Mutating a minibinder against an archaeal peroxiredoxin

Target sequence: MTEGKIMTIVCSQGNFSKVFAALVLATTAKAMDVDVYVYFTFDGIDILKKDVYDSLFEDDPKANAMKEKGAPDIKDLFNIAVETGIHLVPCQLPMDIKGIEKEDIVDFVEEPTGASGFLDKSLDADLSYFL

Starting sequence of the 86-residue binder: GLSDETIIPIVNLIANNIRILIELAELFDDDDDDDMTFEEFLSLLNRLLELMRFLVDEADDPEARREAERMYREMSRRVREFERRQ

Predicted structure:
């Protein structure tokens, strides 16, 4: 029933709560064998920059409180996403606007996509979330 | 579809994710940050409940179905309690 289904998640903000919720939803859907695409756009693109990702949320009070409650670490969720085949996709337009080059972002994400690539998947999606 | 051997672990995963998301939503009271809103959390929690309901319906073994149903009812109760806090 979930086989062959497509989920798209737009991560438009780089705060802990939004990124954590996006990855939890993505990993849950992937466990049900859904084809999952997480698009990083607007301010959400900033967390993929190597210098930001290197220390991502390390001093964030919500991240630290959730870690104390036994929640998965955010980088562990990113690793699970990559290992299970969730598509982590940077959006090209915000990179262009912000002057972010492909070399500035982490290596584990897919090639940046334009509006047409995003629309192709979003129009085919069975489930869509904008966070 | 999904086998009974796969369904119970996924039900448990969803239940843990519901618990974690409720804790995240309760961790910081409403302030002026750009965090997820109460309605955004509730929408996500209801989606996770829908996935859990689907898995309950997919279970073939009666004992596995009862276990999945019990977990679904517990998580449904917790989401309703979270909803009432508003």
């Amino acid at each position: 029933m979930t086989e062959g289904k497509i989920m798209t998640i737009v991560c438009s903000q780089g705060n802990f709560s939004k990124v954590f919720a996006a990855l939890v939803l993505a990993t849950t859907a992937k466990a049900m064998d859904v084809d999952v695409y997480v698009y990083f756009t607007f301010d959400g693109i900033d967390i993929l920059k190597k210098d930001v990702y290197d220390s991502l949320f390390e001093d964030d009070p919500k991240a630290n409180a959730m870690k104390e409650k036994g929640a998965p670490d955010i980088k562990d969720l990113f690793n699970i996403a990559v290992e299970t085949g969730i598509h982590l996709v940077p959006c090209q337009l915000p990179m262009d606007i912000k002057g972010i080059e492909k070399e500035d972002i982490v290596d584990f994400v897919e090639e940046p996509t334009g509006a047409s690539g995003f629309l192709d998947k979003s129009l085919d999606a069975d489930l869509s979330y904008f966070l | 579809g999904l086998s009974d051997e796969t369904i119970i672990p996924i039900v448990n995963l969803i239940a843990n994710n519901i618990r974690i998301l409720i804790e995240l939503a309760e961790l910081f009271d409403d302030d002026d940050d750009d965090d997820m809103t109460f309605e955004e959390f509730l929408s996500l929690l209801n989606r996770l409940l829908e996935l859990m309901r689907f898995l309950v319906d997919e279970a073939d073994d009666p004992e596995a179905r009862r276990e999945a149903e019990r977990m679904y009812r517990e998580m449904s109760r917790r989401v309703r309690e979270f909803e009432r806090r508003q």

The site on the peroxiredoxin centered on a largely nonpolar helix running from Phe16 to Met32. It was flanked by a second helix bearing Lys62, Ala65, Met66 and Lys69, and by strand residues including Tyr129. The binder covered it with helix 1, helix 2 and the acidic loop between them. All structures and effects on binding here were computed from a model of the interface, and none was measured. Each mutant was compared with the parent sequence, meaning the best design up to that point.

The first mutant changed Ser43 to Gly and Leu51 to Met in helix 2, and predicted affinity was much higher. Leu51 had rested on the target's Met32, and the longer, flexible methionine also reached Ala29, plausibly filling that nonpolar patch better. Position 43 had no stable target contact in either form, but neither mutation was tested alone, so the credit could not be divided. Both entered the parent sequence.

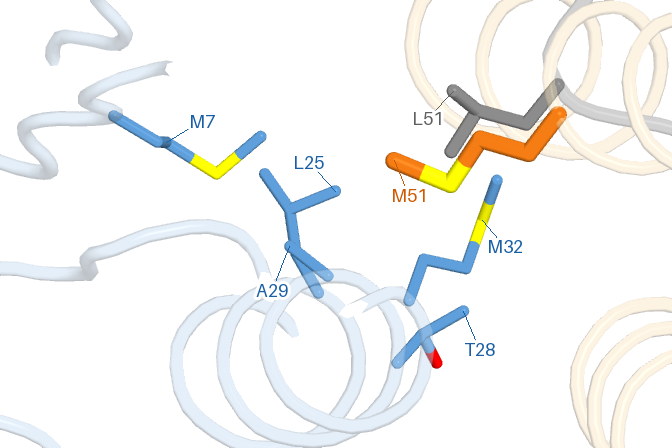
Leu51 to Met near the target's Thr28, Ala29 and Met32, with the old side chain gray, the new one orange and target residues blue. Here and below, any dashes link polar atoms that lie close in one sampled model; the discussion ignores those that don't recur across predictions.

Glu23 to Pro with Leu27 to Gln, both in helix 1, was predicted to weaken binding greatly. Proline still touched the target's Lys69 but lost glutamate's salt bridge to it. Leu27 had lain against the target's Ala65 and Lys69, whereas glutamine only grazed Ala65. Proline lacks the backbone NH that a helix needs, so strain and poorer packing may both have contributed.

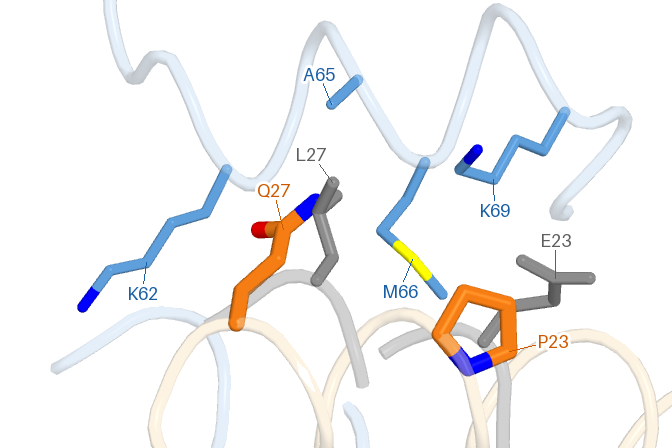
Glu23 to Pro and Leu27 to Gln beside the target's Ala65, Met66 and Lys69.

Ile20 to Val, in helix 1, left predicted affinity about the same. Valine kept the contacts with the target's Phe20 and Ala71 and added Met66. A slightly smaller branched side chain apparently sufficed, but the parent sequence was retained.

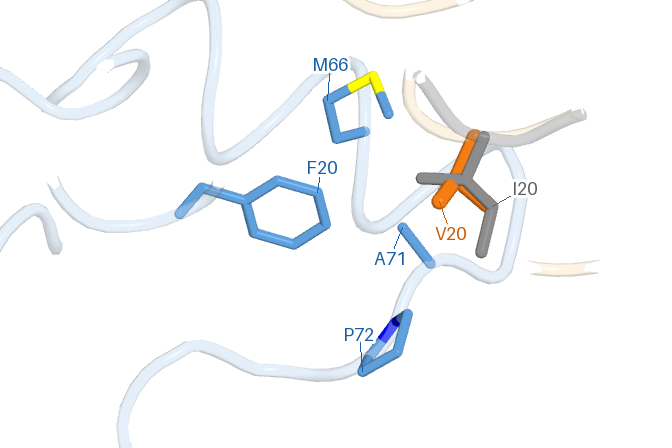
Ile20 to Val with the target's Phe20, Met66 and Ala71.

Combining Leu21 to Lys and Glu23 to Tyr in helix 1 was computed to be highly unfavorable. The leucine had packed against the target's Phe20 and the glutamate had paired with Lys69. The mutant could not be placed reliably on the target, so its contacts were unknown. Burying a charge against a nonpolar surface was a plausible cause, though tyrosine may have shared the blame.

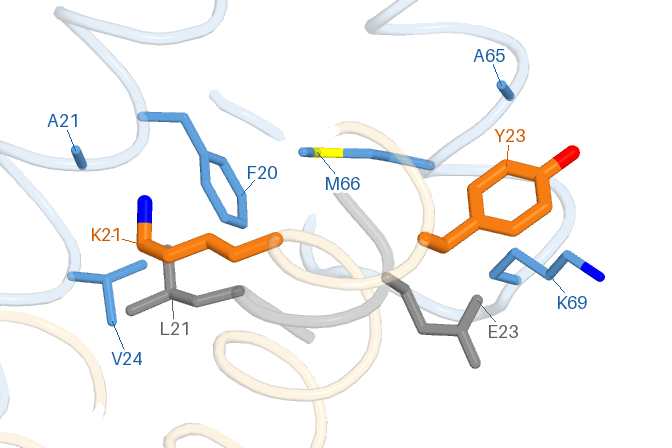
Leu21 to Lys and Glu23 to Tyr near the target's Phe20, Ala21, Val24 and Lys69.

Glu23 to Pro, now paired with Asp34 to Asn in the loop, was far inferior by the score. Asparagine preserved the backbone hydrogen bond to the target's Asn15, while its packing shifted from Asn15 to Gln13. Proline again gave up the Lys69 salt bridge. As the mutation shared by two poor mutants, it was the likelier culprit.

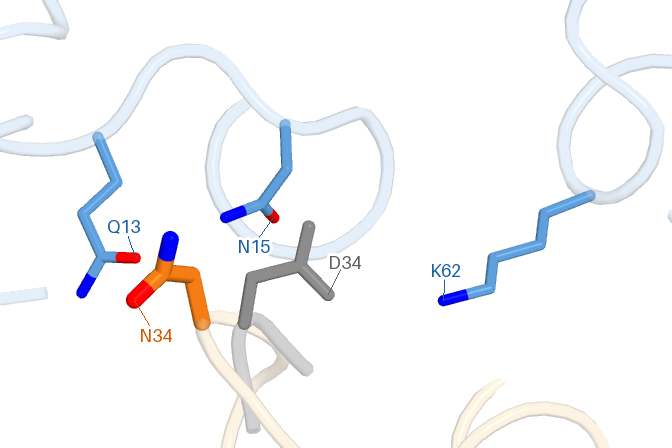
Asp34 to Asn near the target's Gln13, Asn15 and Lys62.

With Ile10 to Glu, early in helix 1, predicted affinity was lower. Isoleucine had lightly touched the target's Ala31 and Met32, and glutamate brushed only Ala31. Even this marginal position seemed to suit a hydrocarbon better than a carboxylate, which had no charged partner there.

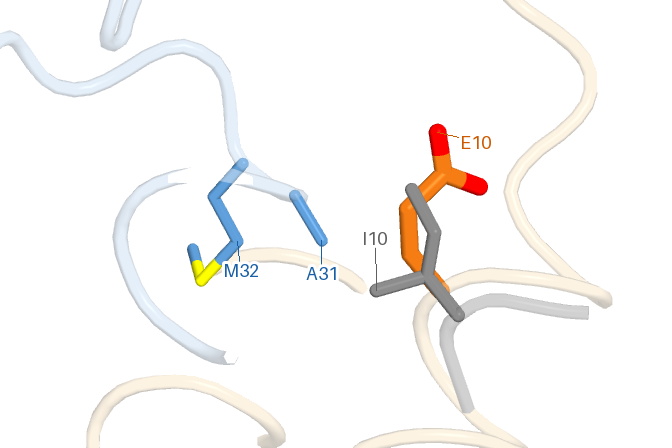
Ile10 to Glu beside the target's Ala31 and Met32.

Asn17 to Pro with Phe28 to Tyr, both in helix 1, was predicted to weaken binding sharply. Proline stayed against the target's Val24 but lost asparagine's hydrogen bond to Thr28. Tyrosine kept phenylalanine's contact with the target's Lys62 and added hydrogen bonds to it and to Ser17. Those gains may have been outweighed by a mid-helix proline and the lost bond, although the two mutations were not separated.

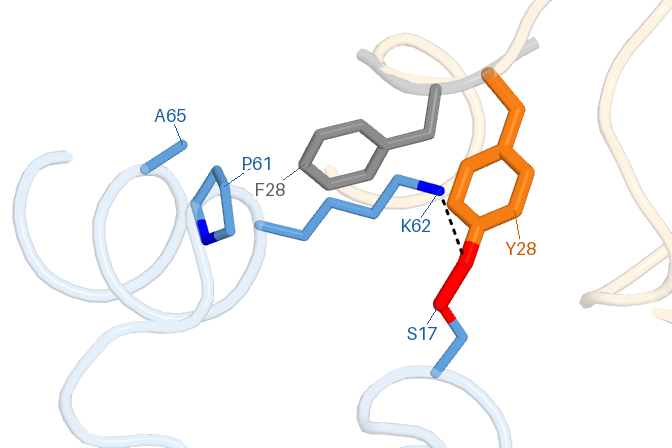
Phe28 to Tyr near the target's Ser17 and Lys62.

Leu44 to Val, in helix 2, was computed to be favorable and was carried forward. Leucine had packed on the target's Tyr129, while valine only skimmed Leu131. Meanwhile the binder's Arg47 gained contact with the target's Leu25, and the binder's Met51 with Thr28. The smaller side chain perhaps let helix 2 settle more closely onto the target.

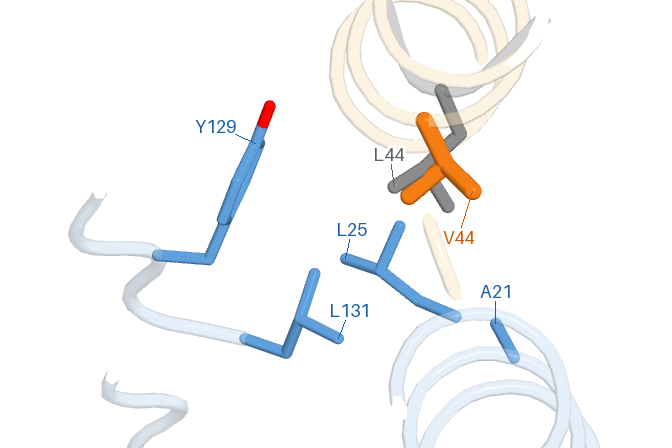
Leu44 to Val with the target's Leu25, Tyr129 and Leu131.

Changing Leu24 to Ile in helix 1 gave lower predicted affinity. Leucine had nestled among the target's Phe16, Ser17, Phe20, Lys62 and Met66, and isoleucine kept all but Lys62. The binder's Leu21 also lost the target's Phe20, and its Leu27 lost Ala65. Since the two residues are isomers, this pocket appeared sensitive to shape, with branching next to the backbone fitting less well.

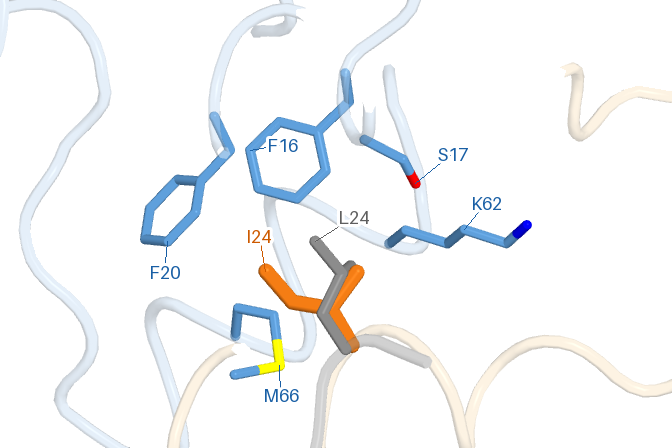
Leu24 to Ile among the target's Phe16, Ser17, Phe20, Lys62 and Met66.

Ile14 to Gln, also in helix 1, was far inferior by the score. Both side chains packed against the target's Thr28, so the contacts alone did not explain the drop. One possibility was that a polar amide is costly to bury where isoleucine had fitted.

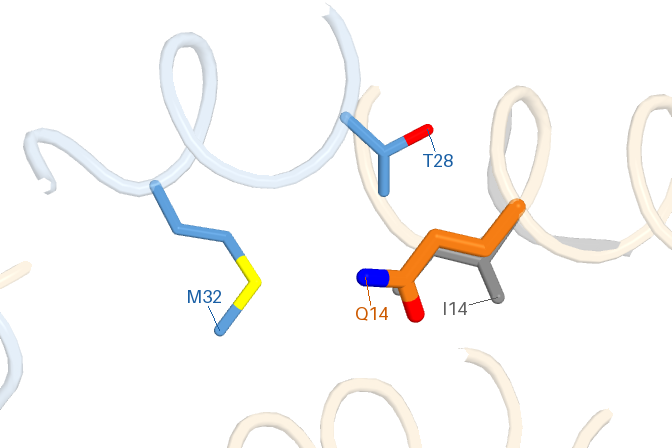
Ile14 to Gln near the target's Thr28 and Met32.

For Leu24 to Gln in helix 1 with Leu55 to Tyr in helix 2, predicted affinity was much lower. Leu24 had filled the pocket by the target's Phe16, Phe20 and Met66, and Leu55 had covered Met32. No dependable binding arrangement emerged for the mutant. A polar group in a pocket already sensitive to isoleucine was a reasonable suspect, but the bulky tyrosine could not be cleared.

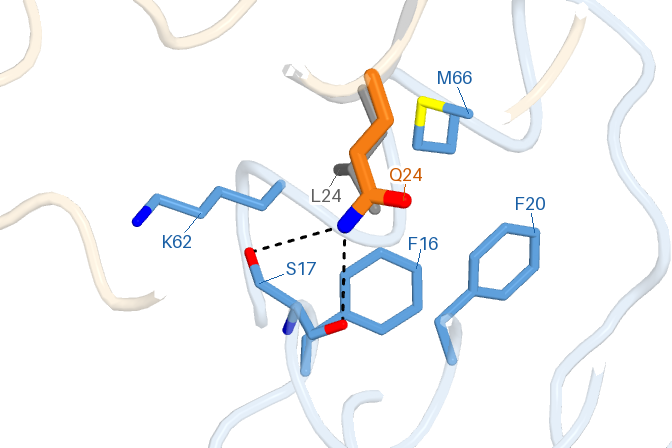
Leu24 to Gln with the target's Phe16, Phe20 and Met66.

Asp29 to Glu, at the end of helix 1, was computed to be essentially neutral and was not kept. Aspartate had only just reached the target's Lys62, and glutamate made no lasting contact. The position seemed too peripheral for a longer acid to matter.

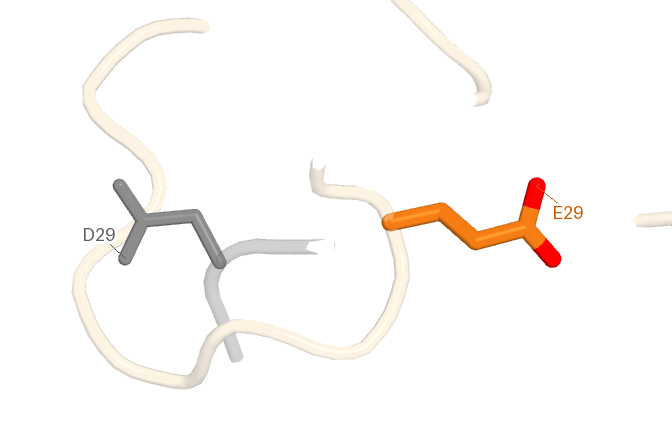
Asp29 to Glu, with the old binder overlaid on the new pose and no target residue near enough to draw.

Leu21 to Met together with Phe28 to Asp, both in helix 1, was predicted to strengthen binding. Methionine covered the same target residues as leucine, namely Phe20, Ala21 and Val24. Phe28 had no persistent target contact in this parent sequence, whereas aspartate formed a hydrogen bond to the target's Ser17 and a salt bridge to Lys62. Trading an idle ring for a complementary charge was an attractive explanation, though methionine might also have helped. Both mutations were carried forward.

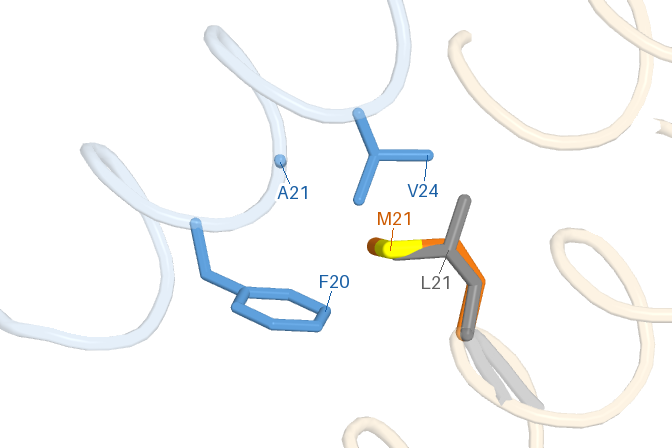
Leu21 to Met against the target's Phe20, Ala21 and Val24.

Leu27 to Ile, in helix 1, made little difference to predicted affinity and was set aside. Isoleucine retained the target's Ala65, Met66 and Lys69 and added Lys62, while the binder's Glu23 lost its salt bridge to Lys69. This position evidently accepted either branching pattern, unlike position 24.

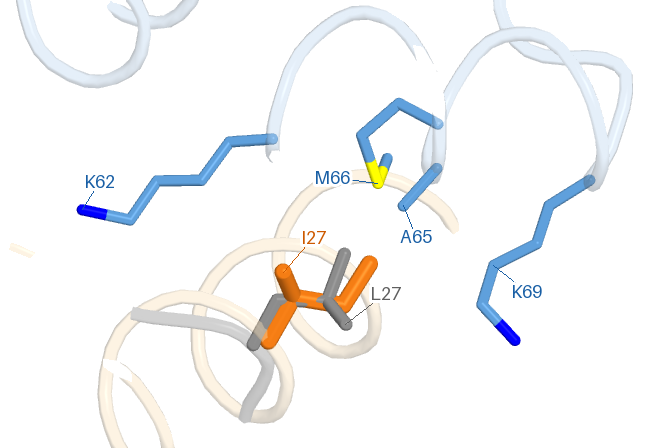
Leu27 to Ile along the target's Lys62, Ala65, Met66 and Lys69.

Arg47 to Met, in helix 2, was level with the parent sequence by the score, so arginine stayed. Both residues lay against the target's Leu25 and Tyr129, suggesting that a long packing surface mattered here more than charge.

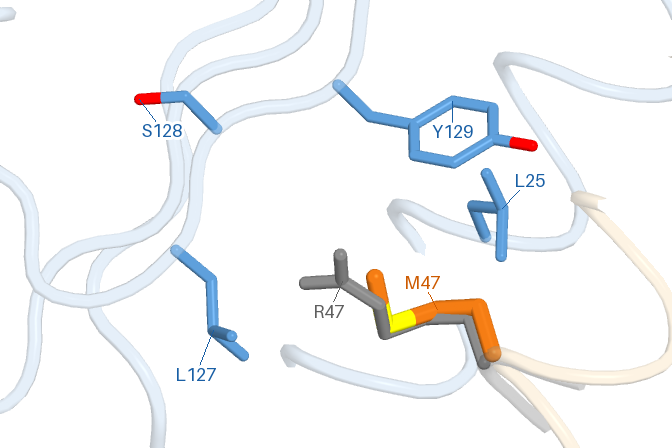
Arg47 to Met with the target's Leu25 and Tyr129.

Gly1 to His at the N terminus, with Phe54 to Met in helix 2, was computed to be about neutral. Position 1 traded a faint contact with the target's Met1 for one with Glu3. At position 54, methionine kept the target's Thr2 and Met32 but lost Met1, so an aromatic ring appeared dispensable. Neither mutation was adopted.

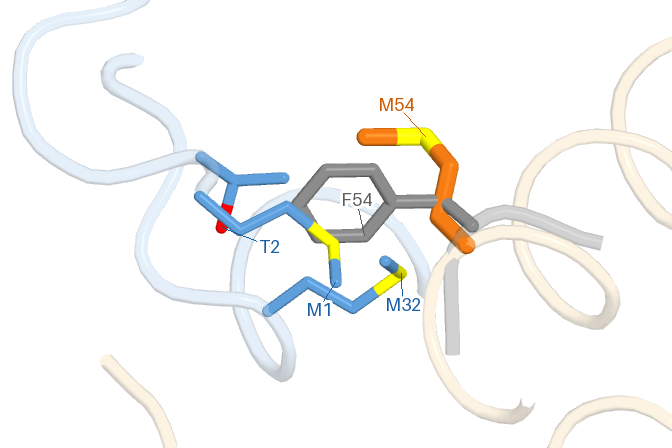
Phe54 to Met near the target's Met1, Thr2 and Met32.

Leu13 to Tyr with Leu27 to Ile, both in helix 1, left predicted affinity roughly unchanged. Leu13 had grazed the target's Ala31, whereas tyrosine hydrogen-bonded to the target's Thr27 and packed against it and Thr28. Isoleucine gained the target's Lys62 and lost Ala65. As isoleucine alone had been neutral, tyrosine's added contacts seemed to bring no net benefit, and the pair was dropped.

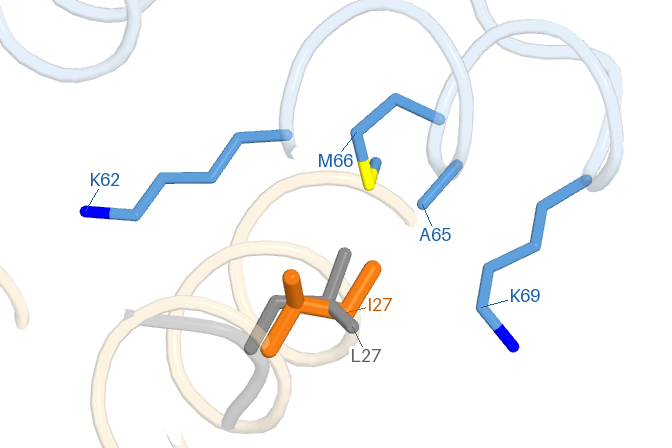
Leu27 to Ile beside the target's Lys62, Met66 and Lys69.

Glu23 to Asp, in helix 1, had no clear effect on predicted binding and was not retained. The shorter acid still touched the target's Met66 and Lys69 but no longer made the salt bridge. Loss of that bridge was therefore unlikely, by itself, to explain the earlier proline and tyrosine mutants.

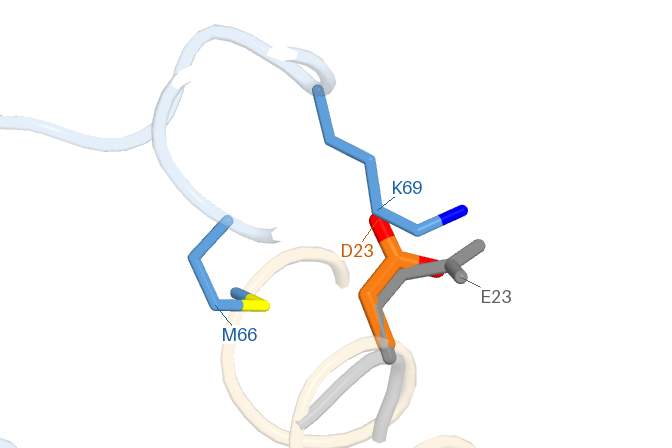
Glu23 to Asp with the target's Met66 and Lys69.

The best design overall carried Leu21 to Met, Phe28 to Asp, Ser43 to Gly, Leu44 to Val and Leu51 to Met. Its predicted affinity was much higher than that of the starting design, and its interface was modelled with confidence.

Final sequence: GLSDETIIPIVNLIANNIRIMIELAELDDDDDDDDMTFEEFLGVLNRLLEMMRFLVDEADDPEARREAERMYREMSRRVREFERRQ

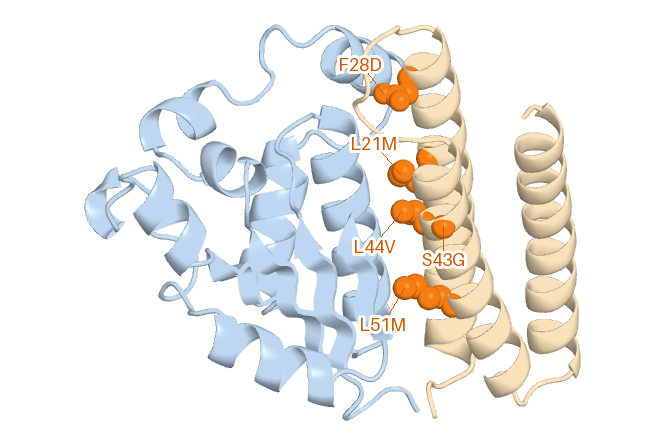
The final complex, with the target pale blue, the binder pale orange and side chains that differ from the start as orange spheres.

Overall, the predictions favored a well-fitted nonpolar core. On binder helix 1, that meant leucine at 24 in the target's Phe16, Phe20 and Met66 pocket, isoleucine at 14 against Thr28, and aliphatic or methionine side chains at 10, 20, 21 and 27. On helix 2, they favored a compact valine at 44 and, in combination with Gly43, methionine at 51 over the target's Ala29 and Met32. Positions 47 and 54 accepted methionine as readily as their original residues.

The favored polar groups had specific partners: the binder's Asn17 with the target's Thr28, and its Asp28, introduced alongside Met21, with Ser17 and Lys62. Binder Asp35 and Glu40 also paired with the target's Lys62 and Lys18, though neither was mutated, and either acid served at 23. The predictions argued against glutamate at 10, glutamine at 14 and isoleucine at 24. On the less direct evidence of double mutants, they also disfavored proline within helix 1 and polar or charged side chains at 21, 24 and 27.